The target was the Next to BRCA1 central domain-containing protein from Guyparkeria.

Target sequence: MAEIVEAPREFQAGMPETILVAIENNSSFTWETSEERPINASYHWLNSAGEMACFDGIRTPLEGPIAPGERVEIDVRVEPPSEPGDYELVLTMVHEGVTWFEEQGFTTCGRKIQVDEYSGYGLSRQARDIFLSLNRRSQVMEVAA

Starting binder sequence: SSRARRRAERREMFALFREFLALYGLILAGLLSPAEKRRRFRRHVRKLQAFNRRYNVPPATDAPGAAARAALELVR

Predicted complex (target, then binder):
């Protein structure tokens, strides 16, 4: 079972935010993550028509096994769609190369979220895209050292 | 607290974005010498690196795209 414990009601288009998610193991066996087939928290975005706008959300690895009945809180980094609009964020988990947890009866958590256009603009969409690319790649850029 | 940390992360990321917008505007207006472009760009990237270390932001795993190439073109 997933629960969104704390998240903003509004995201700025394309700009990631970190939210607080609780995961509870209501199954009879321990969820074991491994290097070969990790278990990650992730999400989907649905548009206002209920269609997938993003299927493969950013992965957040589990820190360790989750025993039956155990509840953990995880900071999940979430990148919203780049187009403004009304969406639903659906929190879930994935066993990489095996299955998404909702396919196996896991209770996901959905929340309606407004995605706004960032207002400091004229150039803001292009500049935002460049900024996000720099941010994601700054650790490997030669000019940064 | 965890809430305070998440709020600080958000504030700092948007502050870095606003700083980038200001730099980007000056570069496009032709108001910075080539040396000043490179100095300010390096300083900004160092701030991004510090941010990513502080908040455990993972590195990109995909190939560089048009936006990444455009970033490097800014300071040429």
């Amino acid at each position: 079972m997933a629960e969104i414990v704390e998240a903003p009601r509004e995201f700025q288009a394309g700009m990631p935010e970190t939210i607080l998610v609780a995961i509870e193991n209501n199954s009879s066996f321990t969820w074991e993550t491994s290097e070969e087939r990790p278990i990650n928290a992730s999400y989907h975005w649905l548009n206002s028509a209920g269609e997938m706008a993003c299927f493969d959300g950013i992965r957040t690895p589990l820190e360790g096994p989750i025993a039956p009945g155990e509840r953990v809180e995880i900071d999940v980094r979430v990148e919203p769609p780049s187009e403004p609009g009304d969406y639903e964020l659906v929190l879930t988990m994935v066993h990489e190369g095996v299955t998404w947890f909702e396919e196996q009866g896991f209770t996901t958590c959905g929340r309606k979220i407004q995605v706004d256009e960032y207002s400091g603009y004229g150039l803001s969409r292009q500049a935002r895209d460049i900024f996000l690319s720099l941010n994601r790649r700054s650790q490997v850029m030669e000019v940064a050292a | 607290s965890s809430r305070a940390r998440r709020r600080a992360e958000r504030r700092e990321m948007f502050a870095l974005f606003r700083e980038f917008l200001a730099l980007y505007g000056l570069i496009l207006a032709g108001l910075l010498s080539p040396a000043e472009k490179r100095r300010r760009f390096r300083r900004h990237v160092r701030k991004l690196q510090a941010f990513n270390r502080r908040y455990n932001v993972p590195p990109a795993t995909d190939a560089p795209g048009a936006a990444a190439r455009a970033a490097l073109e800014l300071v040429r």

All structures and binding outcomes described here were computed, and none was measured in an assay.

The first trial swapped R to N at binder position 6, and predicted binding affinity turned out essentially unchanged. R6, in the first helix, had formed salt bridges with target E6 and D75 and lain against T18, I19 and L20. The shorter asparagine kept T18 and hydrogen-bonded to D75, while binder R7 took over the bridge to target E6 and binder S2 met target L20. These neighbours probably made up for the loss. The starting design remained the running best.

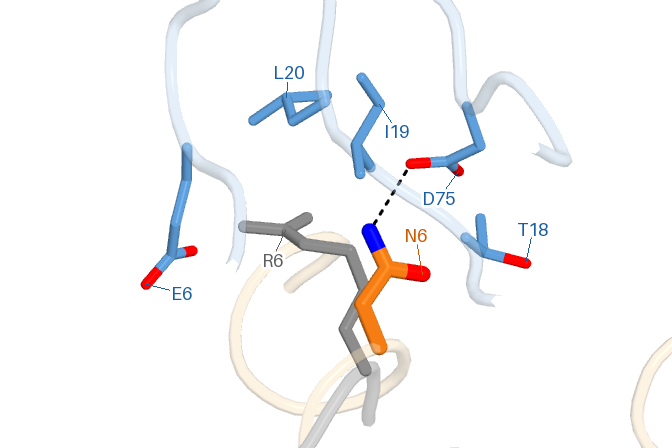
R to N at position 6, with the old side chain in gray, the new one in orange, and target E6, T18, I19, L20 and D75 in blue. Throughout, dashed lines are the polar contacts of just the one model drawn; the discussion ignores those that don't recur across predictions.

Following a swap of F to R at position 41, modelled affinity fell sharply relative to the running best. F41, in the binder's second helix, had rested on target L134, M141 and V143, and the variant could not be placed reliably on the target. Burying a charge among such greasy side chains is costly, which likely explained the drop. F41 stayed.

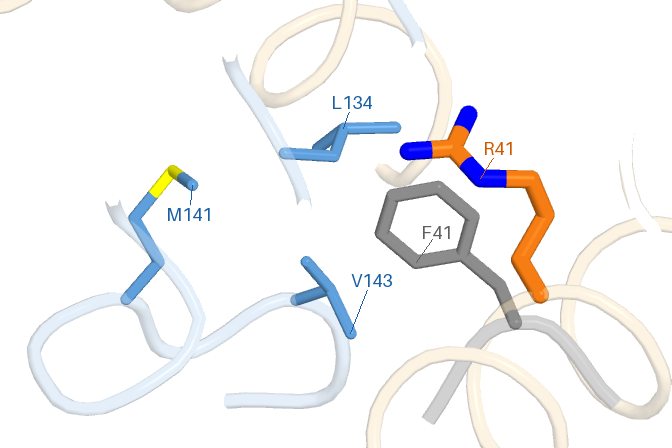
F to R at position 41, beside target L134, M141 and V143.

Swapping R to Y at position 10 together with N to Q at position 52 was predicted to be strongly unfavorable. Binder R10 had made a salt bridge with target E17, and N52, in the second helix, had hydrogen-bonded to target N135 and S138. Tyrosine lacks the charge, and glutamine carries its amide one carbon farther out. With no dependable bound structure, either swap could have been responsible, and neither was kept.

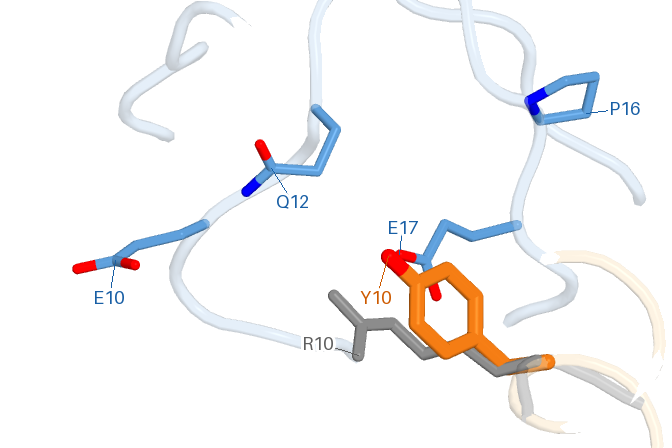
R to Y at position 10, overlaid on the earlier pose, with target E10, Q12, P16 and E17.

After L to Y at position 16 and L to A at position 74, computed affinity came out far lower. Binder L16 had sat against target F131, whereas L74, in the third helix, had only grazed target I130. A bulkier ring with a polar hydroxyl may have fitted poorly beside F131, but the binding mode became uncertain and the two effects could not be separated. Both leucines were retained.

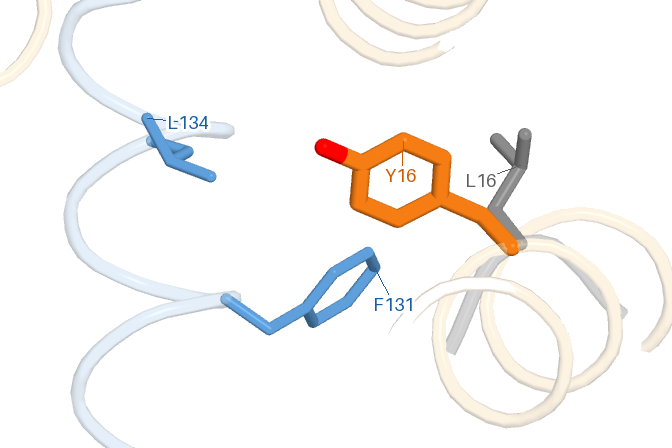
L to Y at position 16, overlaid on the earlier pose, near target F131 and L134.

With a swap of R to M at position 46, expected affinity held at about the level of the running best. Neither side chain made a lasting contact with the target from this site in the second helix, so removing the charge apparently had little to disturb. The swap was not adopted.

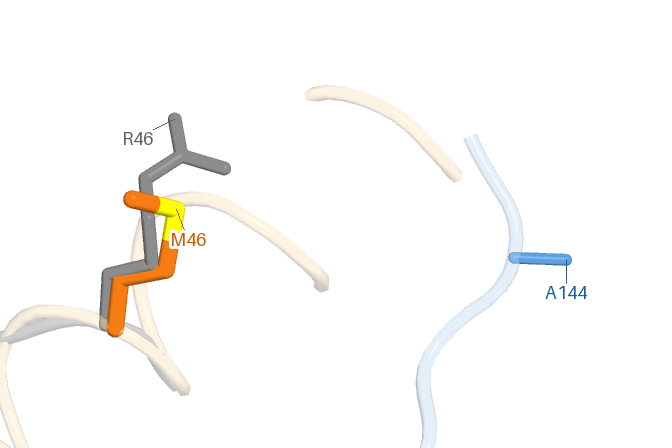
R to M at position 46, shown with target A144.

The next trial paired M to F at position 13 with L to M at position 48, and the prediction was favorable. In the first helix, M13 had touched target P16 and F131; phenylalanine kept both and added target M15. In the second helix, M48 met target F131, L134 and N135, just as leucine had, and binder P59 gained a contact with target Q139. The broad ring plausibly covered more nonpolar surface, though neither swap was tested alone. Both entered the running best.

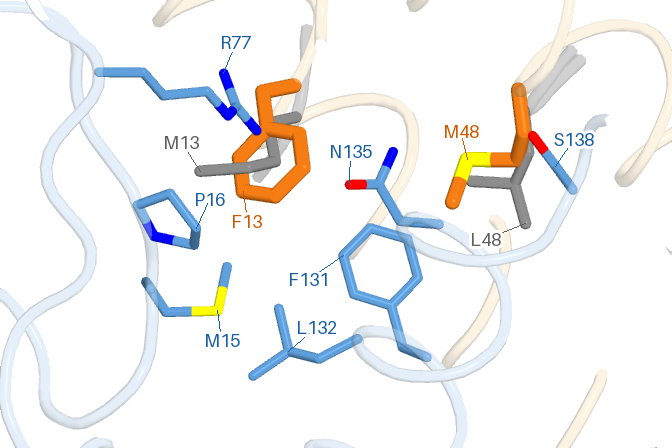
M to F at position 13 and L to M at position 48, among target residues including M15, P16, F131 and N135.

Predicted affinity following R to Q at position 6 and F to L at position 17 turned out much lower. F17, in the binder's first helix, had nestled among target M15, Y118, R128 and F131, and the variant yielded no trustworthy complex. Since position 6 had tolerated losing its salt bridges with asparagine, the missing aromatic ring was the likelier cause, although glutamine could have contributed. The pair was discarded.

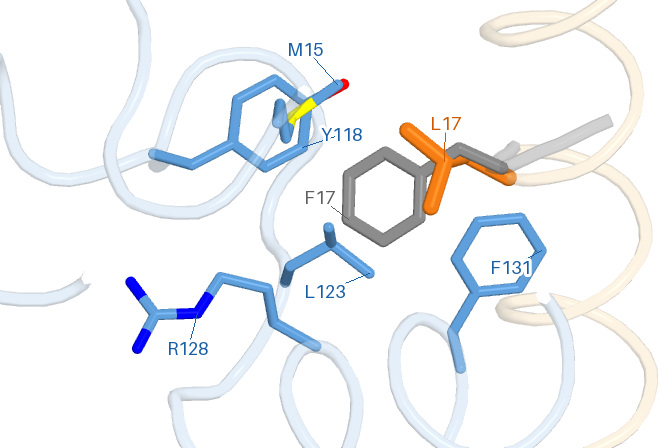
F to L at position 17, surrounded by target M15, Y118, L123, R128 and F131.

When F to M at position 20 was combined with R to L at position 38, modelled affinity decreased steeply from the running best. F20, in the first helix, had contacted A127, I130, F131 and L134 along one face of a target helix, while R38, in the second, had no regular partner on the target. No clear binding position emerged. A slender, flexible methionine may have covered that face less well than a ring. Neither swap went forward.

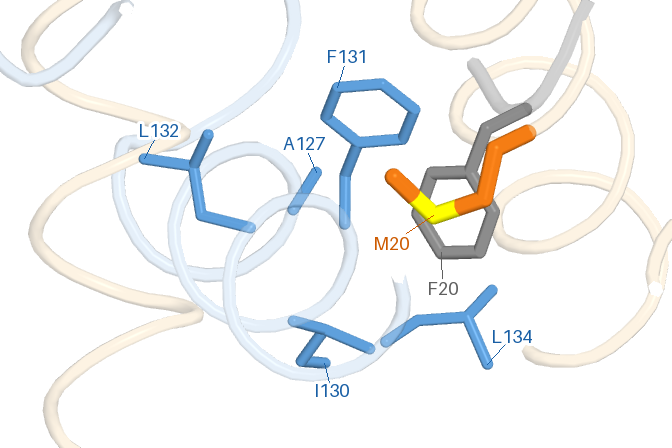
F to M at position 20, overlaid on the earlier pose, with target A127, I130, F131, L132 and L134.

R to I at position 18, alongside F to M at position 20, was computed to be highly unfavorable. Binder R18 had leaned on target Y121, and again the complex could not be modelled with any certainty. The replacement of F20 was common to this trial and the previous one, which strengthened the case against it without isolating it. The running best stood.

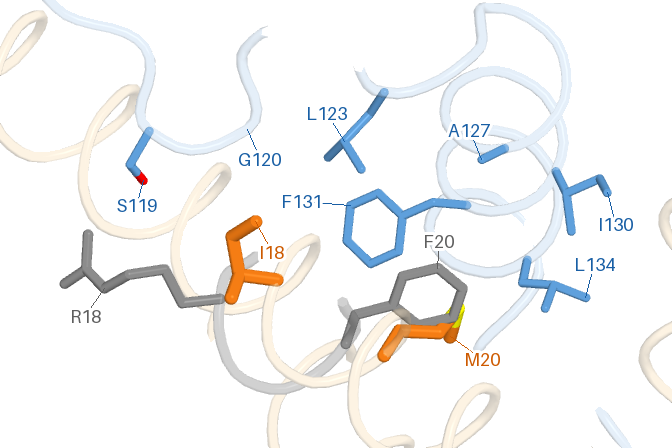
F to M at position 20 and R to I at position 18, near target residues including L123, A127, I130, F131 and L134.

After a lone swap of F to V at position 17, expected affinity was lower. Valine still reached target M15, Y118 and F131, but not R128. Elsewhere, contacts with target Q12, I130 and S133 were lost, and others with M141 and A144 appeared. The small branched side chain probably left the site underfilled, and it was not kept.

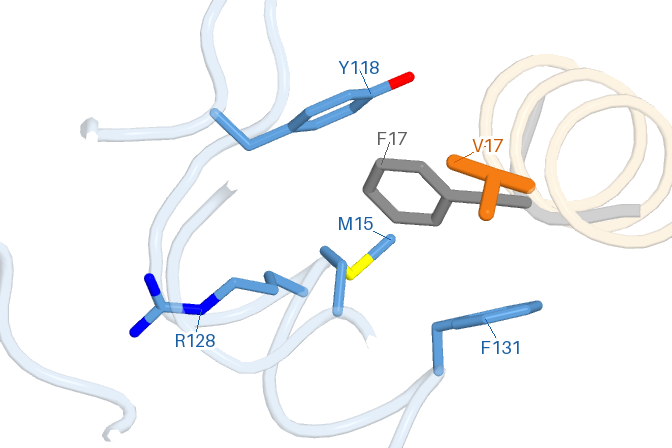
F to V at position 17, facing target M15, Y118, R128 and F131.

Following F to G at position 17, predicted affinity decreased against the running best. Glycine, which has no side chain, only brushed target F131. Binder F13 picked up target L132, while binder P59 left target Q139. As with valine, lost packing was a reasonable explanation, and glycine also tends to loosen helices. F17 remained in place.

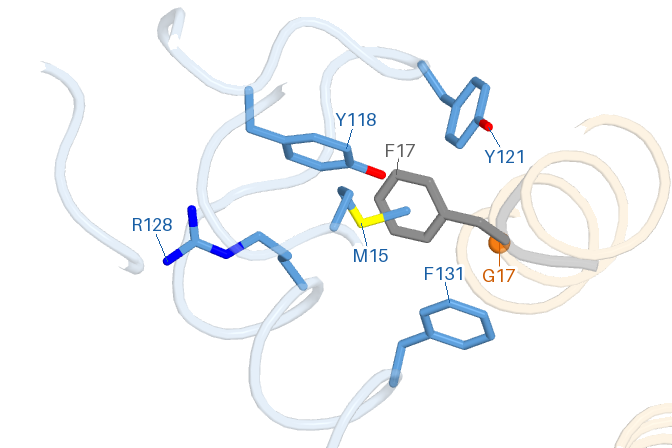
F to G at position 17, with target M15, Y118, Y121, R128 and F131.

The combination of F to T at position 17 and R to K at position 42 was very unfavorable for modelled binding. Threonine put a small polar group where the ring had been, and lysine kept the charge of R42, which had touched target V143 from the second helix. There was no reliable structure to inspect. The earlier single swaps implicated position 17, but their penalties were smaller, so lysine may have played a part. Both swaps were dropped.

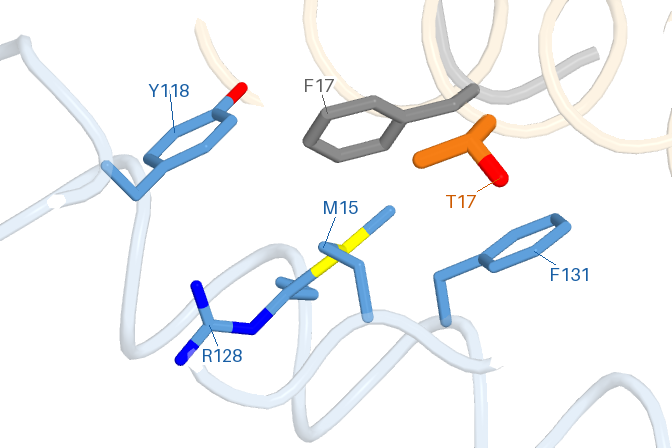
F to T at position 17, next to target M15, Y118, R128 and F131.

Computed affinity following D to P at position 62 turned out about the same. In the loop before the binder's third helix, D62 had held target R137 through a salt bridge and a backbone hydrogen bond; proline made no persistent contact. Other contacts shifted, with binder P58 meeting target R77, for example. The loop's salt bridge may have been worth little, as is common near solvent, or its loss may have been offset. The running best kept D62.

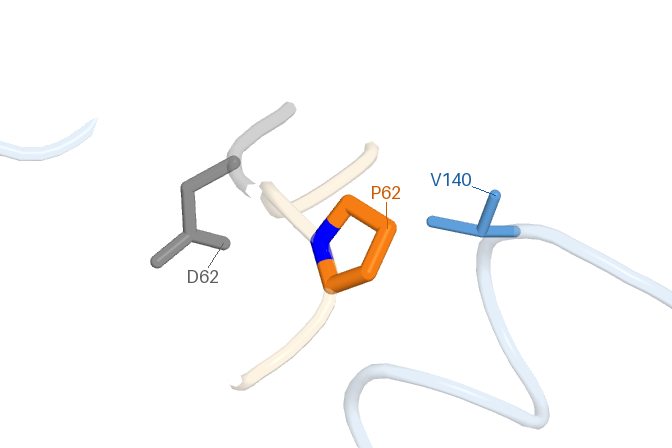
D to P at position 62, with the old binder overlaid on the new pose and target V140 shown.

After L to K at position 28, the binder's predicted affinity increased over the running best. L28, in the first helix, had no consistent target contact at that stage, and lysine only just reached target Q126. A few contacts elsewhere disappeared, including that of binder Y24 with target I130. The contacts therefore did not explain the gain, though lysine generally suits an exposed site better than leucine. K28 was carried forward.

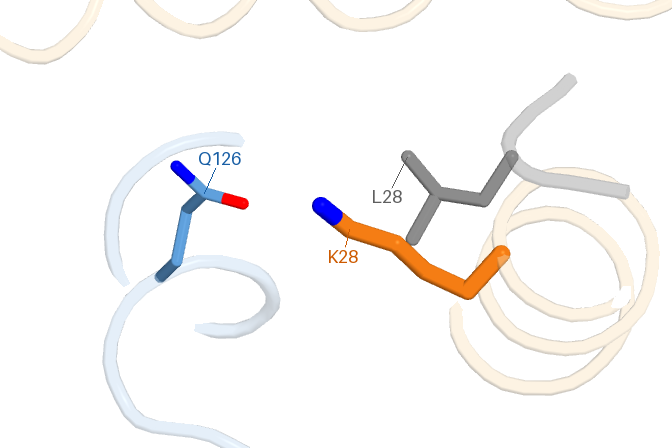
L to K at position 28, near target Q126.

Swapping F to R at position 51 and L to D at position 74 was predicted to be severely unfavorable. F51, in the second helix, had lightly touched target N135, whereas arginine brought a positive charge close to target R77. Aspartate gave up the faint contact with target I130, and binder N52 lost its hydrogen bond to the backbone of target N135. Charge repulsion was a plausible cause, but both trials that replaced L74 fared badly, so the blame stayed unresolved. Neither swap was retained.

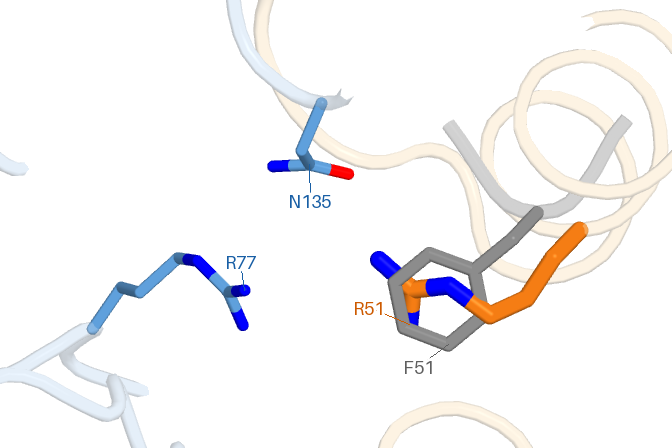
F to R at position 51, beside target R77 and N135.

Modelled affinity following A to F at position 68 turned out higher. From the third helix, alanine had scarcely reached target V140. Phenylalanine lay against target S133, R137 and M141, and its backbone hydrogen-bonded to S133. Binder V45 and R46 also gained contacts with target V143, and R46 bonded to the backbone of target A144, although binder R42 lost target A145. The ring appeared to fill space that alanine had left empty, and F68 joined the running best.

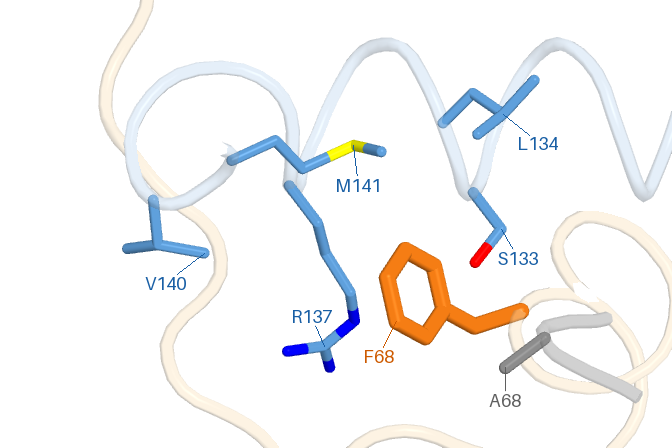
A to F at position 68, among target S133, L134, R137, V140 and M141.

With R to V at position 3, expected affinity declined from the running best. Near the start of the first helix, R3 had lain along target E6 and formed a salt bridge with it. Short, uncharged valine hardly reached that residue. Unlike in the first trial, no neighbour stepped in, which may be why this loss mattered. R3 was kept.

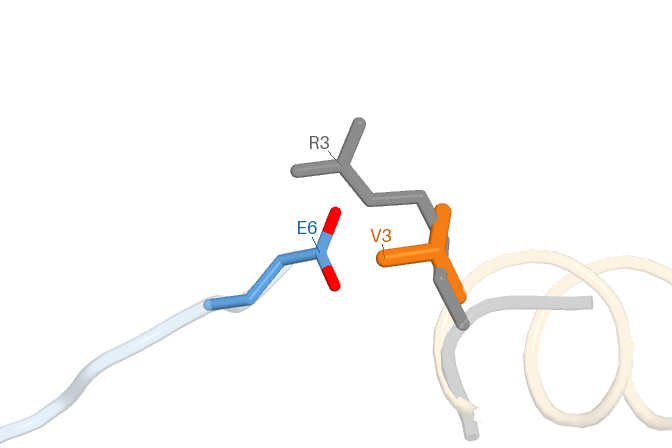
R to V at position 3, opposite target E6.

A swap of F to L at position 68 was computed to be strongly unfavorable. Leucine merely skimmed target S133 and L134, losing the packing against R137 and M141 as well as the backbone hydrogen bond. A new contact between binder L21 and target Y121 did not compensate. Taken with the alanine result, this suggested that the site called for the reach and flat face of a ring, beyond simple hydrophobicity. F68 stayed.

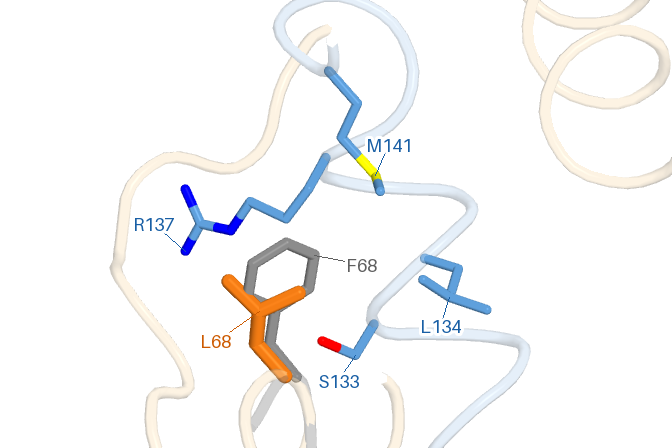
F to L at position 68, with target S133, L134, R137 and M141.

The best design overall carried M to F at position 13, L to K at position 28, L to M at position 48 and A to F at position 68. It was predicted to bind far better than the starting design, and its interface was modelled with confidence.

Final binder sequence: SSRARRRAERREFFALFREFLALYGLIKAGLLSPAEKRRRFRRHVRKMQAFNRRYNVPPATDAPGAAFRAALELVR

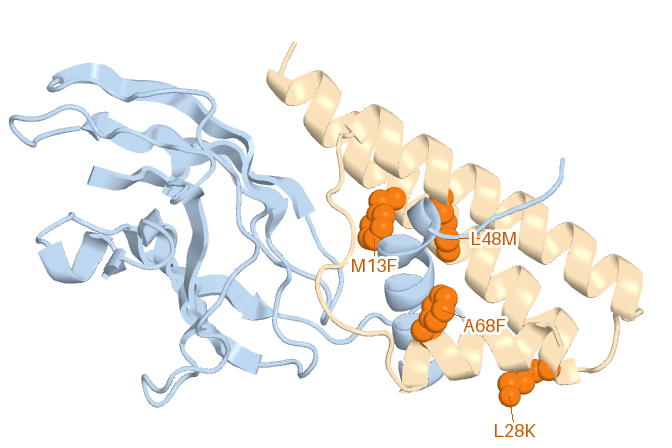
The whole final complex, with the target in pale blue, the binder in pale orange, and side chains that differ from the start as orange spheres.

The predictions favored a binder that surrounded the target helix bearing I130, F131 and L134, and the nearby M15 and M141, with large nonpolar side chains. Single swaps supported phenylalanine at binder positions 17 and 68 over smaller residues, and at 41 over arginine. Support for F13, L16, F20 and M48 came from paired swaps and was less certain.

Around that core, the predictions favored arginine at binder position 3, facing target E6, and lysine over leucine at 28. The salt bridge from binder R10 and the hydrogen bonds from N52 looked worth preserving, as did L74, though none was tested alone. Positions 6, 46 and 62 each tolerated a swap. The changes to avoid, on these predictions, were shrinking the core aromatic residues, putting a charge against the target's L134, M141 and V143 patch and, more tentatively, placing a positive side chain beside target R77.